# A minibinder against a predicted acetyltransferase

The binder covers a surface with two main parts on its target, a predicted acetyltransferase from the Terrabacteria group. One is a loop rich in aromatic residues, and the other is a set of strands bearing aromatic, polar and charged side chains. All structures and binding outcomes here are computed predictions, not measurements.

Target sequence: MRFNEKFDEIKNDKIMLKIIEKNQGNENTIPFYYYDIYLLNTNKQIGKISIRIGNDYSSYYNGNIGFEINKDDQGNNYSYHASKLVIEVAKYHGMEYLNLSCEHDNIASSKIIEKLGSVFIEETVPPKDYVFYYEGISKHKIYRLSIWLD

Starting binder, 93 residues: LSEPVIKFKKKARKIIKKQLADPELGGDGIMEIAREVRKLADEDPDKEARNVGKRVIRKLGKIDLGMTAKDHHEKLRKIIKKVLDTLNLNDDD

Co-folded model of the target and the binder:
């Protein structure tokens, strides 16, 4: 996969994403962009977000987007805004949909995933061939977000 | 602290330390720890030892696999070192 430098800095009216890493992946991982999230026009780092490019077995259970907002900055919709920005990266790379997932009791994440317009697929225990499987692993809510249709 | 749990913790610590010694520790290393610890846990007849393994795998699965490379080496290593510390061989603090 060929990365595009136009995504090294991505911003809207609230936040700016600044590239930390572009990684081609390997036999076990798909390519990704990984970002720091800054409050717009400041040096205040408020979280991190990743976007994985491709639909593979692991992305179904892990999701294509991973985000973390610093505790003191939560509750301001920043993960929603950051997710909207990285969706454009996925569109550029020709993705038609993303998988998004969270543990079944993670209300904060499920609210953001639903706000993005994702469609609920299932609540399931990841199977034994999932790399992070362990006996008693929590159920995950699996969603699909279509990004092809305008 | 039971002898089976001590033996399991020693083996799991060795697996984790091998990956901590890698200067390019990243998503591959995390998945390798998970695979090896899972194999170790699946083969252990002791329930408490298996539970130690499950906790290690759960903590690893929460790490964003995009966390790699120079700028995050210290943070990733701190997280993995915290996982290593859950396997301490001294009884309860």
């Amino acid at each position: 996969m060929r990365f595009n430098e136009k995504f090294d800095e991505i911003k809207n009216d609230k936040i700016m994403l600044k590239i930390i890493e572009k990684n081609q992946g390997n036999e076990n991982t798909i390519p990704f962009y990984y970002y720091d999230i800054y409050l717009l026009n400041t040096n205040k780092q408020i979280g991190k977000i990743s976007i994985r490019i491709g639909n593979d077995y692991s992305s179904y259970y892990n999701g294509n987007i991973g985000f973390e907002i610093n505790k003191d900055d939560q509750g301001n919709n920043y993960s929603y805004h950051a997710s909207k920005l990285v969706i454009e990266v996925a569109k550029y790379h020709g993705m038609e949909y993303l998988n998004l997932s969270c543990e079944h009791d993670n209300i904060a994440s499920s609210k953001i995933i639903e706000k993005l317009g994702s469609v609920f697929i299932e609540e399931t225990v990841p199977p034994k061939d999932y790399v992070f499987y362990y006996e008693g692993i929590s159920k995950h809510k699996i969603y699909r977000l279509s990004i092809w249709l305008d | 602290l039971s002898e089976p749990v001590i033996k399991f913790k020693k083996k799991a610590r060795k697996i984790i330390k091998k990956q901590l010694a890698d200067p390019e520790l990243g998503g591959d290393g995390i998945m390798e720890i998970a695979r090896e610890v899972r194999k170790l846990a699946d083969e252990d007849p002791d329930k408490e030892a298996r539970n130690v393994g499950k906790r290690v795998i759960r903590k690893l699965g929460k790490i964003d696999l995009g966390m790699t490379a120079k700028d995050h080496h210290e943070k990733l290593r701190k997280i993995i070192k915290k996982v290593l510390d859950t396997l301490n061989l001294n009884d309860d603090d």

The target's aromatic loop centres on Phe132, which is surrounded by binder Ile30 and Ala34 from helix 2, Ile57 and Leu60 from helix 3, and Leu65. The binder's connecting loop, between helices 3 and 4, lies across the target's strands near Glu21, Tyr34, Ser50 and Arg52. Each mutant is built on the incumbent, the best design so far, and compared with it. Mutations always refer to the binder.

## The connecting loop and helix 2

Gly66Ala changes a connecting-loop residue that only grazes target Glu21, Phe32, Tyr34 and Arg52. Assuming the binder acquires this mutation, the complex is predicted to be more stable. Ala66 rests against target Phe32 and Tyr34. Its methyl group probably fills a little space beside the rings, and alanine may also make the loop less flexible. This mutant becomes the incumbent.

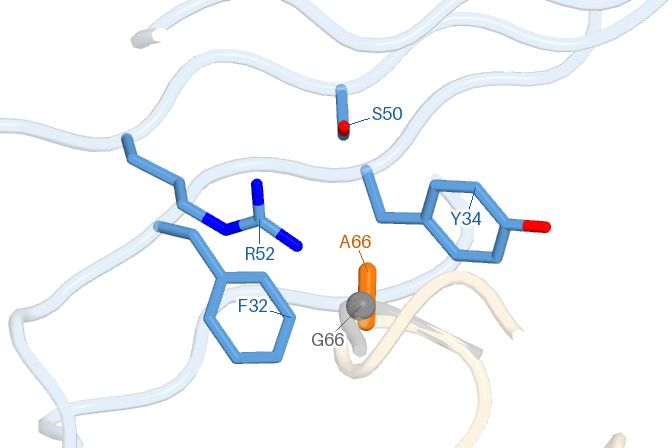
Gly66Ala beside target Phe32, Tyr34, Ser50 and Arg52, with the old side chain in gray, the new one in orange and target residues in blue. Here and below, any dashes link polar atoms that lie close in one sampled model; the text follows the consensus of the predictions, so the two can differ.

Asp28Val and Ala34Gly both fall in helix 2, where Asp28 hydrogen-bonds to target Asn26 and Ala34 touches target Phe132. Note on this pair: predicted binding goes down sharply. The mutant has no reliable placement on the target. Valine cannot make the side-chain hydrogen bond, while glycine removes a packing methyl and tends to weaken helices, so either could be responsible.

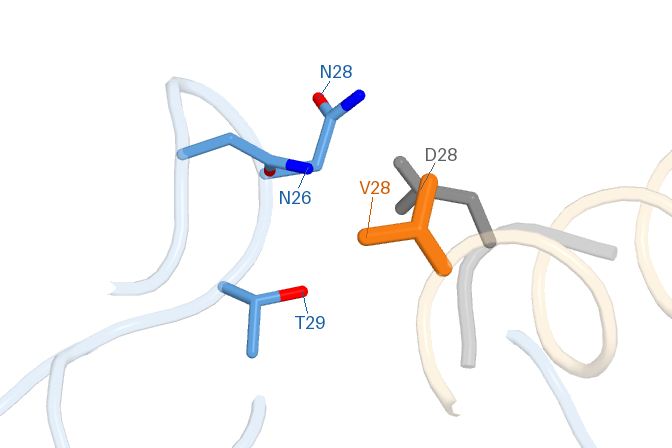
Asp28Val with target Asn26, Asn28 and Thr29.

Arg38Gln comes with Ala66Gly. Arg38, in helix 2, hydrogen-bonds to the backbone of target Lys128 and lies against that residue and Tyr133, while Ala66 meets target Phe32 and Tyr34. For this mutant, binding is expected to deteriorate greatly. No dependable complex emerges. Giving up the alanine presumably costs its earlier gain, and the shorter, neutral glutamine may also fail to reach the target backbone.

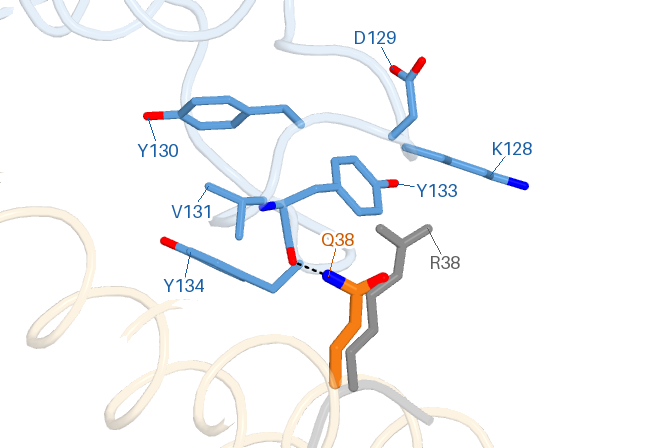
Arg38Gln beside the target loop, including Lys128, Val131 and Tyr133.

Arg35Asp and Thr68His replace a helix 2 arginine that leans on target Val131 and a loop threonine that, in the incumbent, just brushes target Glu21, Asn23 and Phe32. With both mutations, the modelled complex is far less stable. Its contacts are too uncertain to read. Aspartate lacks the long aliphatic stem that arginine offers the valine, and histidine may fit the loop poorly, but the effects cannot be separated.

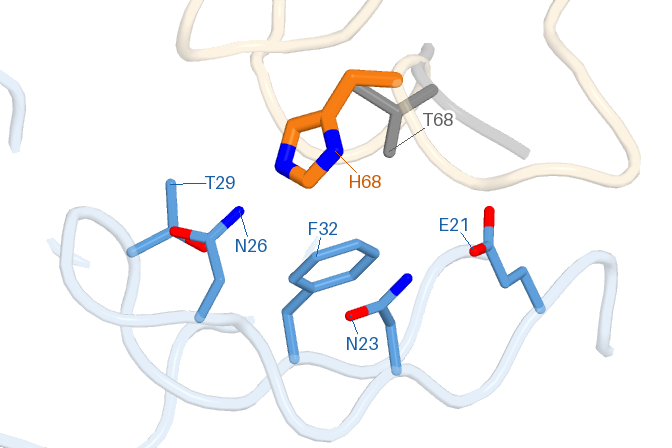
Thr68His among target Glu21, Asn23, Asn26, Thr29 and Phe32.

## Along the aromatic loop and across the strands

Ala34Leu and Arg38Lys alter the helix 2 residues that meet target Phe132 and target Lys128 and Tyr133, respectively. Note on these mutations: computed binding falls steeply. The binder's position becomes uncertain. Leucine may be too large for the space beside the phenylalanine, and lysine keeps the charge but loses arginine's flat, hydrogen-bonding guanidinium group.

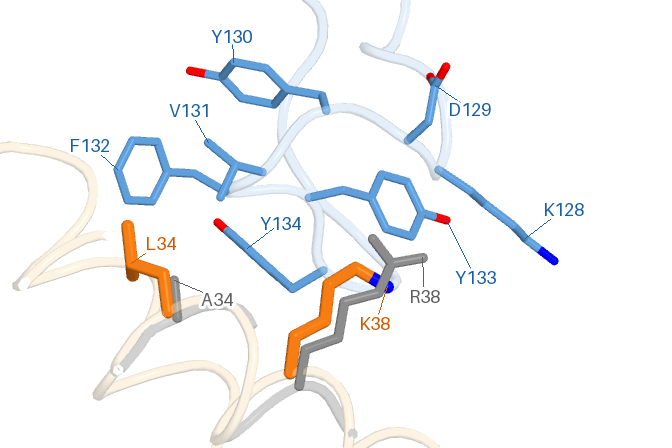
Arg38Lys and Ala34Leu, overlaid on the incumbent's pose, with target residues including Lys128, Phe132 and Tyr133.

Arg38Trp is paired with Lys54Tyr. Arg38 holds the backbone of target Lys128, while Lys54, in helix 3, lies on target Tyr134 and Glu135, forming a salt bridge with the glutamate and a hydrogen bond to its backbone. For this mutant, predicted binding worsens greatly. No clear binding arrangement is found. Bulky, uncharged rings probably cannot reproduce the polar links at the ends of the target loop.

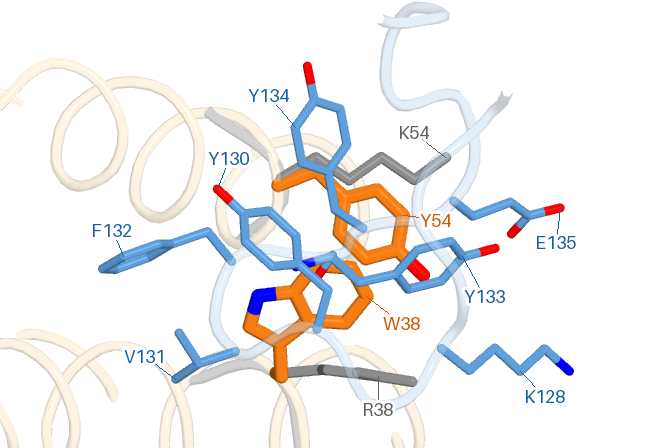
Arg38Trp and Lys54Tyr, overlaid on the incumbent's pose, with target residues including Lys128, Tyr133, Tyr134 and Glu135.

Asp64Tyr and His72Ser face the strands. Loop residue Asp64 hydrogen-bonds to target Ser50 and forms a salt bridge with target Arg52, and His72, in helix 4, touches target Ile20, Tyr34 and Lys48. If the binder takes both, the complex is expected to be much less stable. Its geometry is unresolved. Tyrosine puts bulk where a compact acid meets polar partners, and serine removes a packing ring; either might explain the loss.

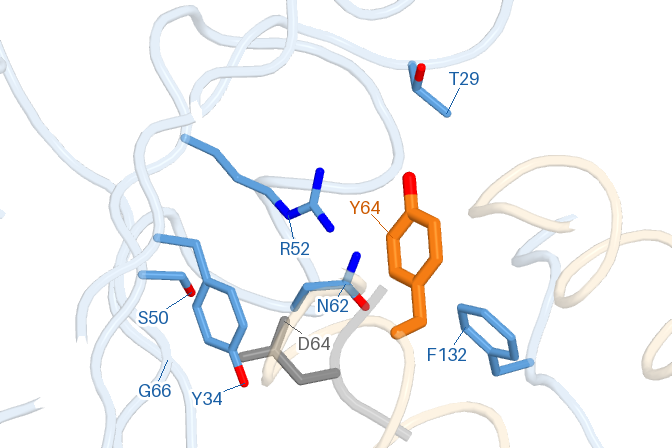
Asp64Tyr with target residues including Tyr34, Ser50, Arg52 and Phe132.

Met31Thr and Lys54Arg change a helix 2 contact with target Val131 and the helix 3 contact with target Tyr134 and Glu135. Note on this combination: predicted binding drops a long way. There is no trustworthy structure to inspect. Threonine is shorter than methionine and less suited to a helix, and arginine, though still positive, may not fit where lysine does.

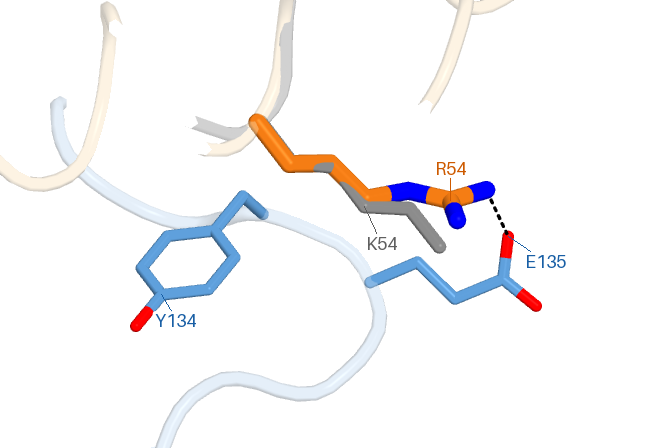
Lys54Arg next to target Tyr134 and Glu135.

## The outer surface and the pocket around target Phe132

Lys18Glu reverses a charge in helix 1, at a position with no lasting target contact. For the Lys18Glu variant, modelled binding persists about unchanged. The glutamate finds no steady partner either, which probably explains the tolerance. A hydrogen bond from the backbone of binder Ala69 to target Glu21 disappears at no evident cost. The incumbent still carries only Gly66Ala.

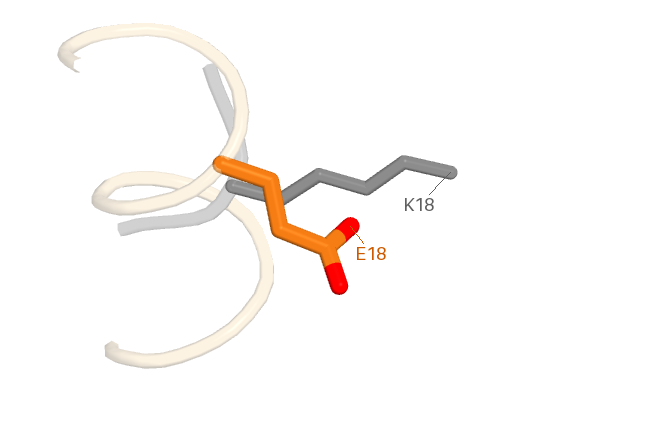
Lys18Glu, with no target residue near enough to draw.

Ile30Trp and Thr68Leu replace an isoleucine set against target Phe132 and the threonine that skims target Glu21, Asn23 and Phe32. Assuming the binder acquires both, the predicted complex is far less stable. The binder cannot be placed with confidence. Tryptophan may crowd the pocket that receives the target's Phe132, although a cost from leucine cannot be excluded.

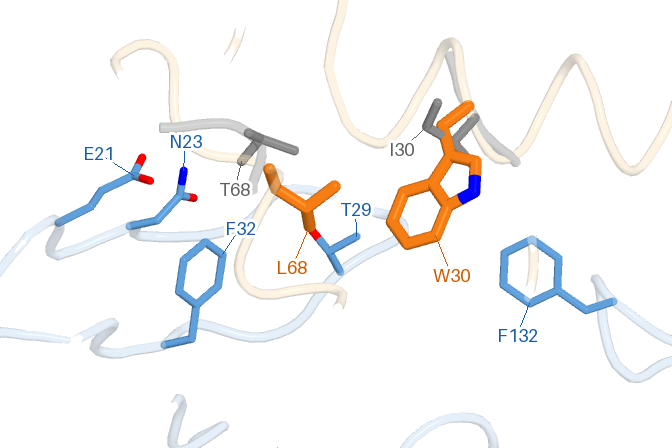
Thr68Leu and Ile30Trp, overlaid on the incumbent's pose, with target Glu21, Asn23, Thr29, Phe32 and Phe132.

Ile30Val trims the same neighbour of target Phe132, and Lys47Glu changes a helix 3 residue without a regular target partner. Note on this pair: computed binding stays roughly put. Val30 still touches the phenylalanine, and Glu47 makes no steady contact. A slightly smaller branched hydrophobe appears adequate at position 30. Neither mutation is carried forward from this mutant.

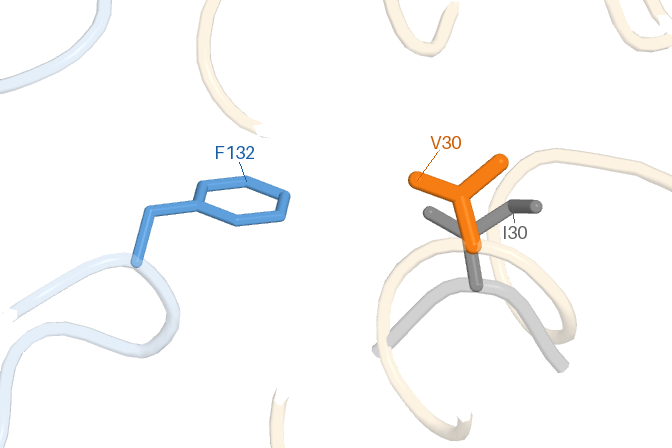
Ile30Val beside target Phe132.

Ala34Pro and Arg38Glu alter the alanine against target Phe132 and the arginine against target Lys128 and Tyr133. For this mutant, binding is predicted to deteriorate severely. No convincing bound arrangement remains. Proline may distort helix 2, and glutamate cannot donate a hydrogen bond as arginine does. Every replacement of Ala34 or Arg38 has come with a second mutation, so their individual importance remains an inference.

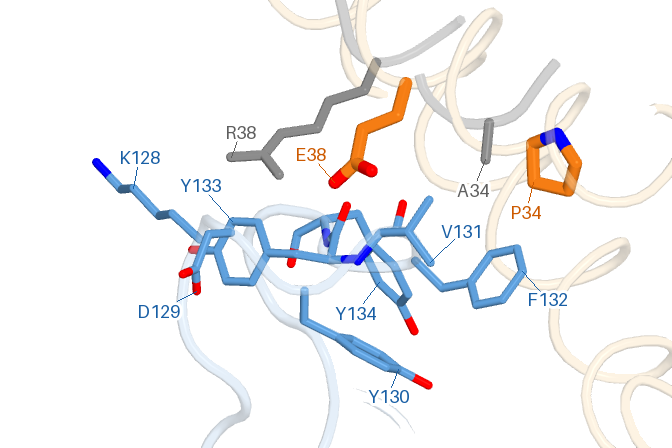
Arg38Glu and Ala34Pro, overlaid on the incumbent's pose, with target residues Lys128 through Tyr134.

## The interface rim and helix 3

Thr68Pro and Asn90Asp change two loop residues. Thr68 lightly touches target Glu21, Asn23 and Phe32, while Asn90, near the C terminus, has no persistent target contact. With these mutations, the complex is expected to be more stable, and both join the incumbent. Pro68 settles against target Glu21 and Tyr34, whereas Asp90 gains no partner. Binder Lys75 forms a new salt bridge with target Glu68, although binder Ala66 leaves target Tyr34 and binder Ala69 loses its backbone hydrogen bond to target Glu21. Proline may stiffen the loop while adding nonpolar surface, but its effect is not isolated.

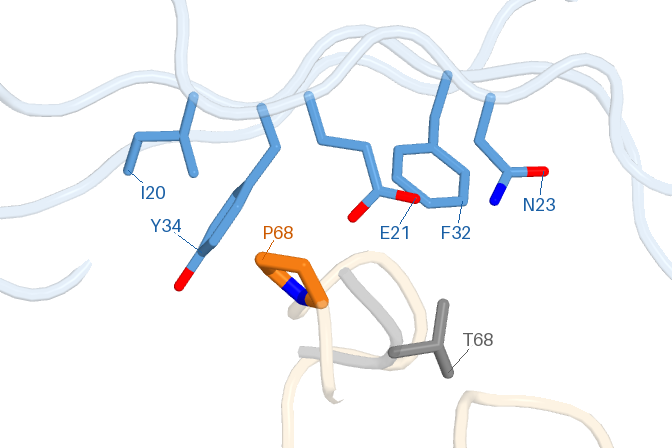
Thr68Pro with target Ile20, Glu21, Asn23, Phe32 and Tyr34.

Lys14Glu and Lys47Glu reverse charges in helices 1 and 3, where neither lysine steadily touches the target. Note on this pair: predicted binding goes up by a large margin, and both mutations are kept. Neither glutamate makes a lasting target contact. Elsewhere, binder Met31 reaches target Phe132, binder Ala66 meets target Arg52, and binder Lys54 loses its hydrogen bond to the backbone of target Glu135. These shifts do not clearly explain so large a gain. The binder is rich in lysine, so reduced repulsion within its helices is one possibility.

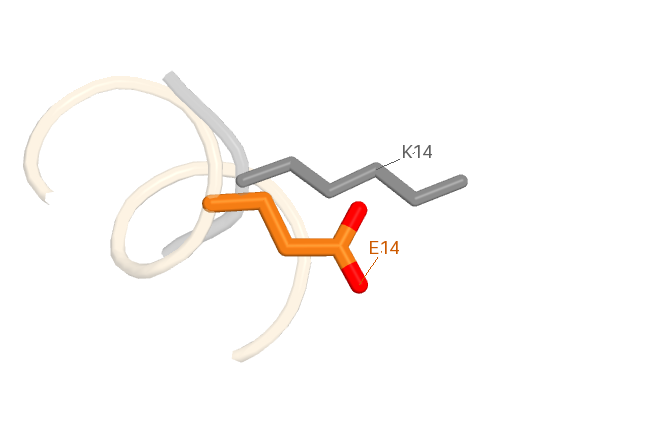
Lys14Glu, with no target residue close enough to show.

Ile57Met and Arg58Glu are adjacent in helix 3. Ile57 contacts target Phe132 and Tyr134, and Arg58 lies along the same tyrosine. For this mutant, expected binding remains about the same, so the incumbent stands. Both new residues keep those partners, though binder Met31 loses touch with target Phe132. Methionine presumably supplies similar hydrophobic surface, and the contact at position 58 may depend more on the side chain's stem than on its charge.

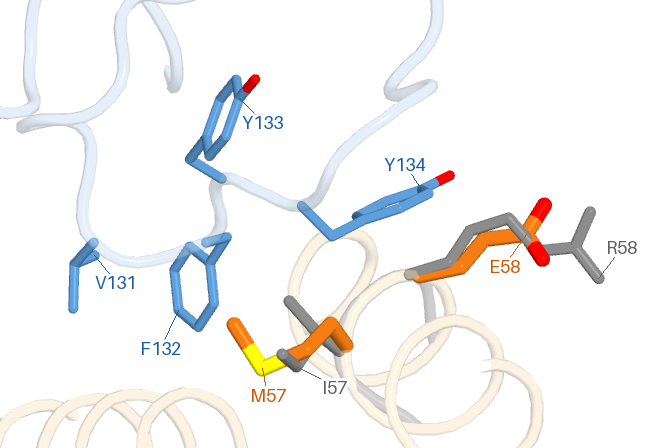
Ile57Met and Arg58Glu with target Val131, Phe132, Tyr133 and Tyr134.

Ile57Lys alone replaces the isoleucine that meets target Phe132 and Tyr134. Assuming the binder acquires it, the computed complex is far less stable, and the mutation is dropped. No well-defined interface is obtained. Since the similarly long, flexible methionine is tolerated alongside Arg58Glu, the likely problem is burying a charge in a nonpolar pocket.

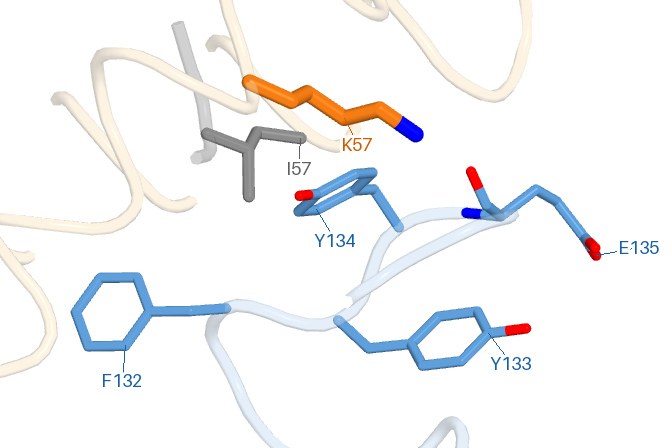
Ile57Lys, overlaid on the incumbent's pose, with target Phe132, Tyr133, Tyr134 and Glu135.

## The whole interface

The best design carries Lys14Glu, Lys47Glu, Gly66Ala, Thr68Pro and Asn90Asp, and is predicted to bind far better than the starting binder.

Final sequence: LSEPVIKFKKKAREIIKKQLADPELGGDGIMEIAREVRKLADEDPDEEARNVGKRVIRKLGKIDLAMPAKDHHEKLRKIIKKVLDTLNLDDDD

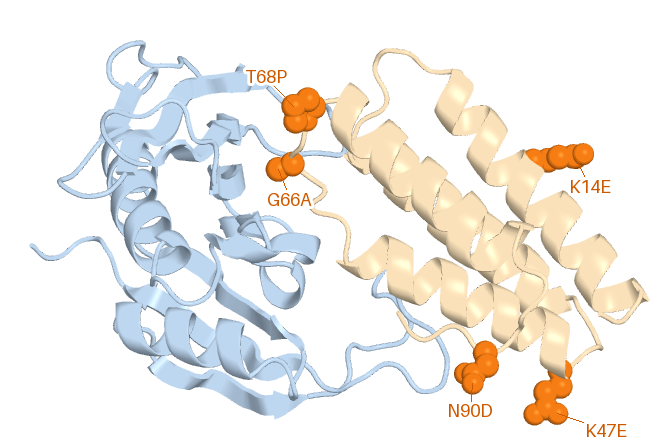
The final complex, with the target in pale blue, the binder in pale orange and side chains that differ from the start as orange spheres.

The predictions favor a hydrophobic pocket around target Phe132, built from binder Ile30, Met31, Ala34, Ile57, Leu60 and Leu65. Modest nonpolar substitutions, such as valine at 30 or methionine at 57, appear tolerated. Around the pocket, the favored designs keep binder Arg35 on target Val131, Arg38 at the backbone of target Lys128, and Lys54 beside target Tyr134 and Glu135. They also keep Asp28 and Asp64 as hydrogen-bond partners for target Asn26 and Ser50.

Over the strands, the predictions favor compact residues that restrain the connecting loop: alanine at 66 and, tested only with Asp90, proline at 68. Nearby, binder Lys75 pairs with target Glu68. Away from the interface, glutamates at 14 and 47 are favored together.

The clearest thing to avoid is lysine at 57. Paired mutations also argue, less directly, against tryptophan at 30, against replacing the small Ala34, and against exchanging the polar residues that anchor the rim, even for others of the same charge.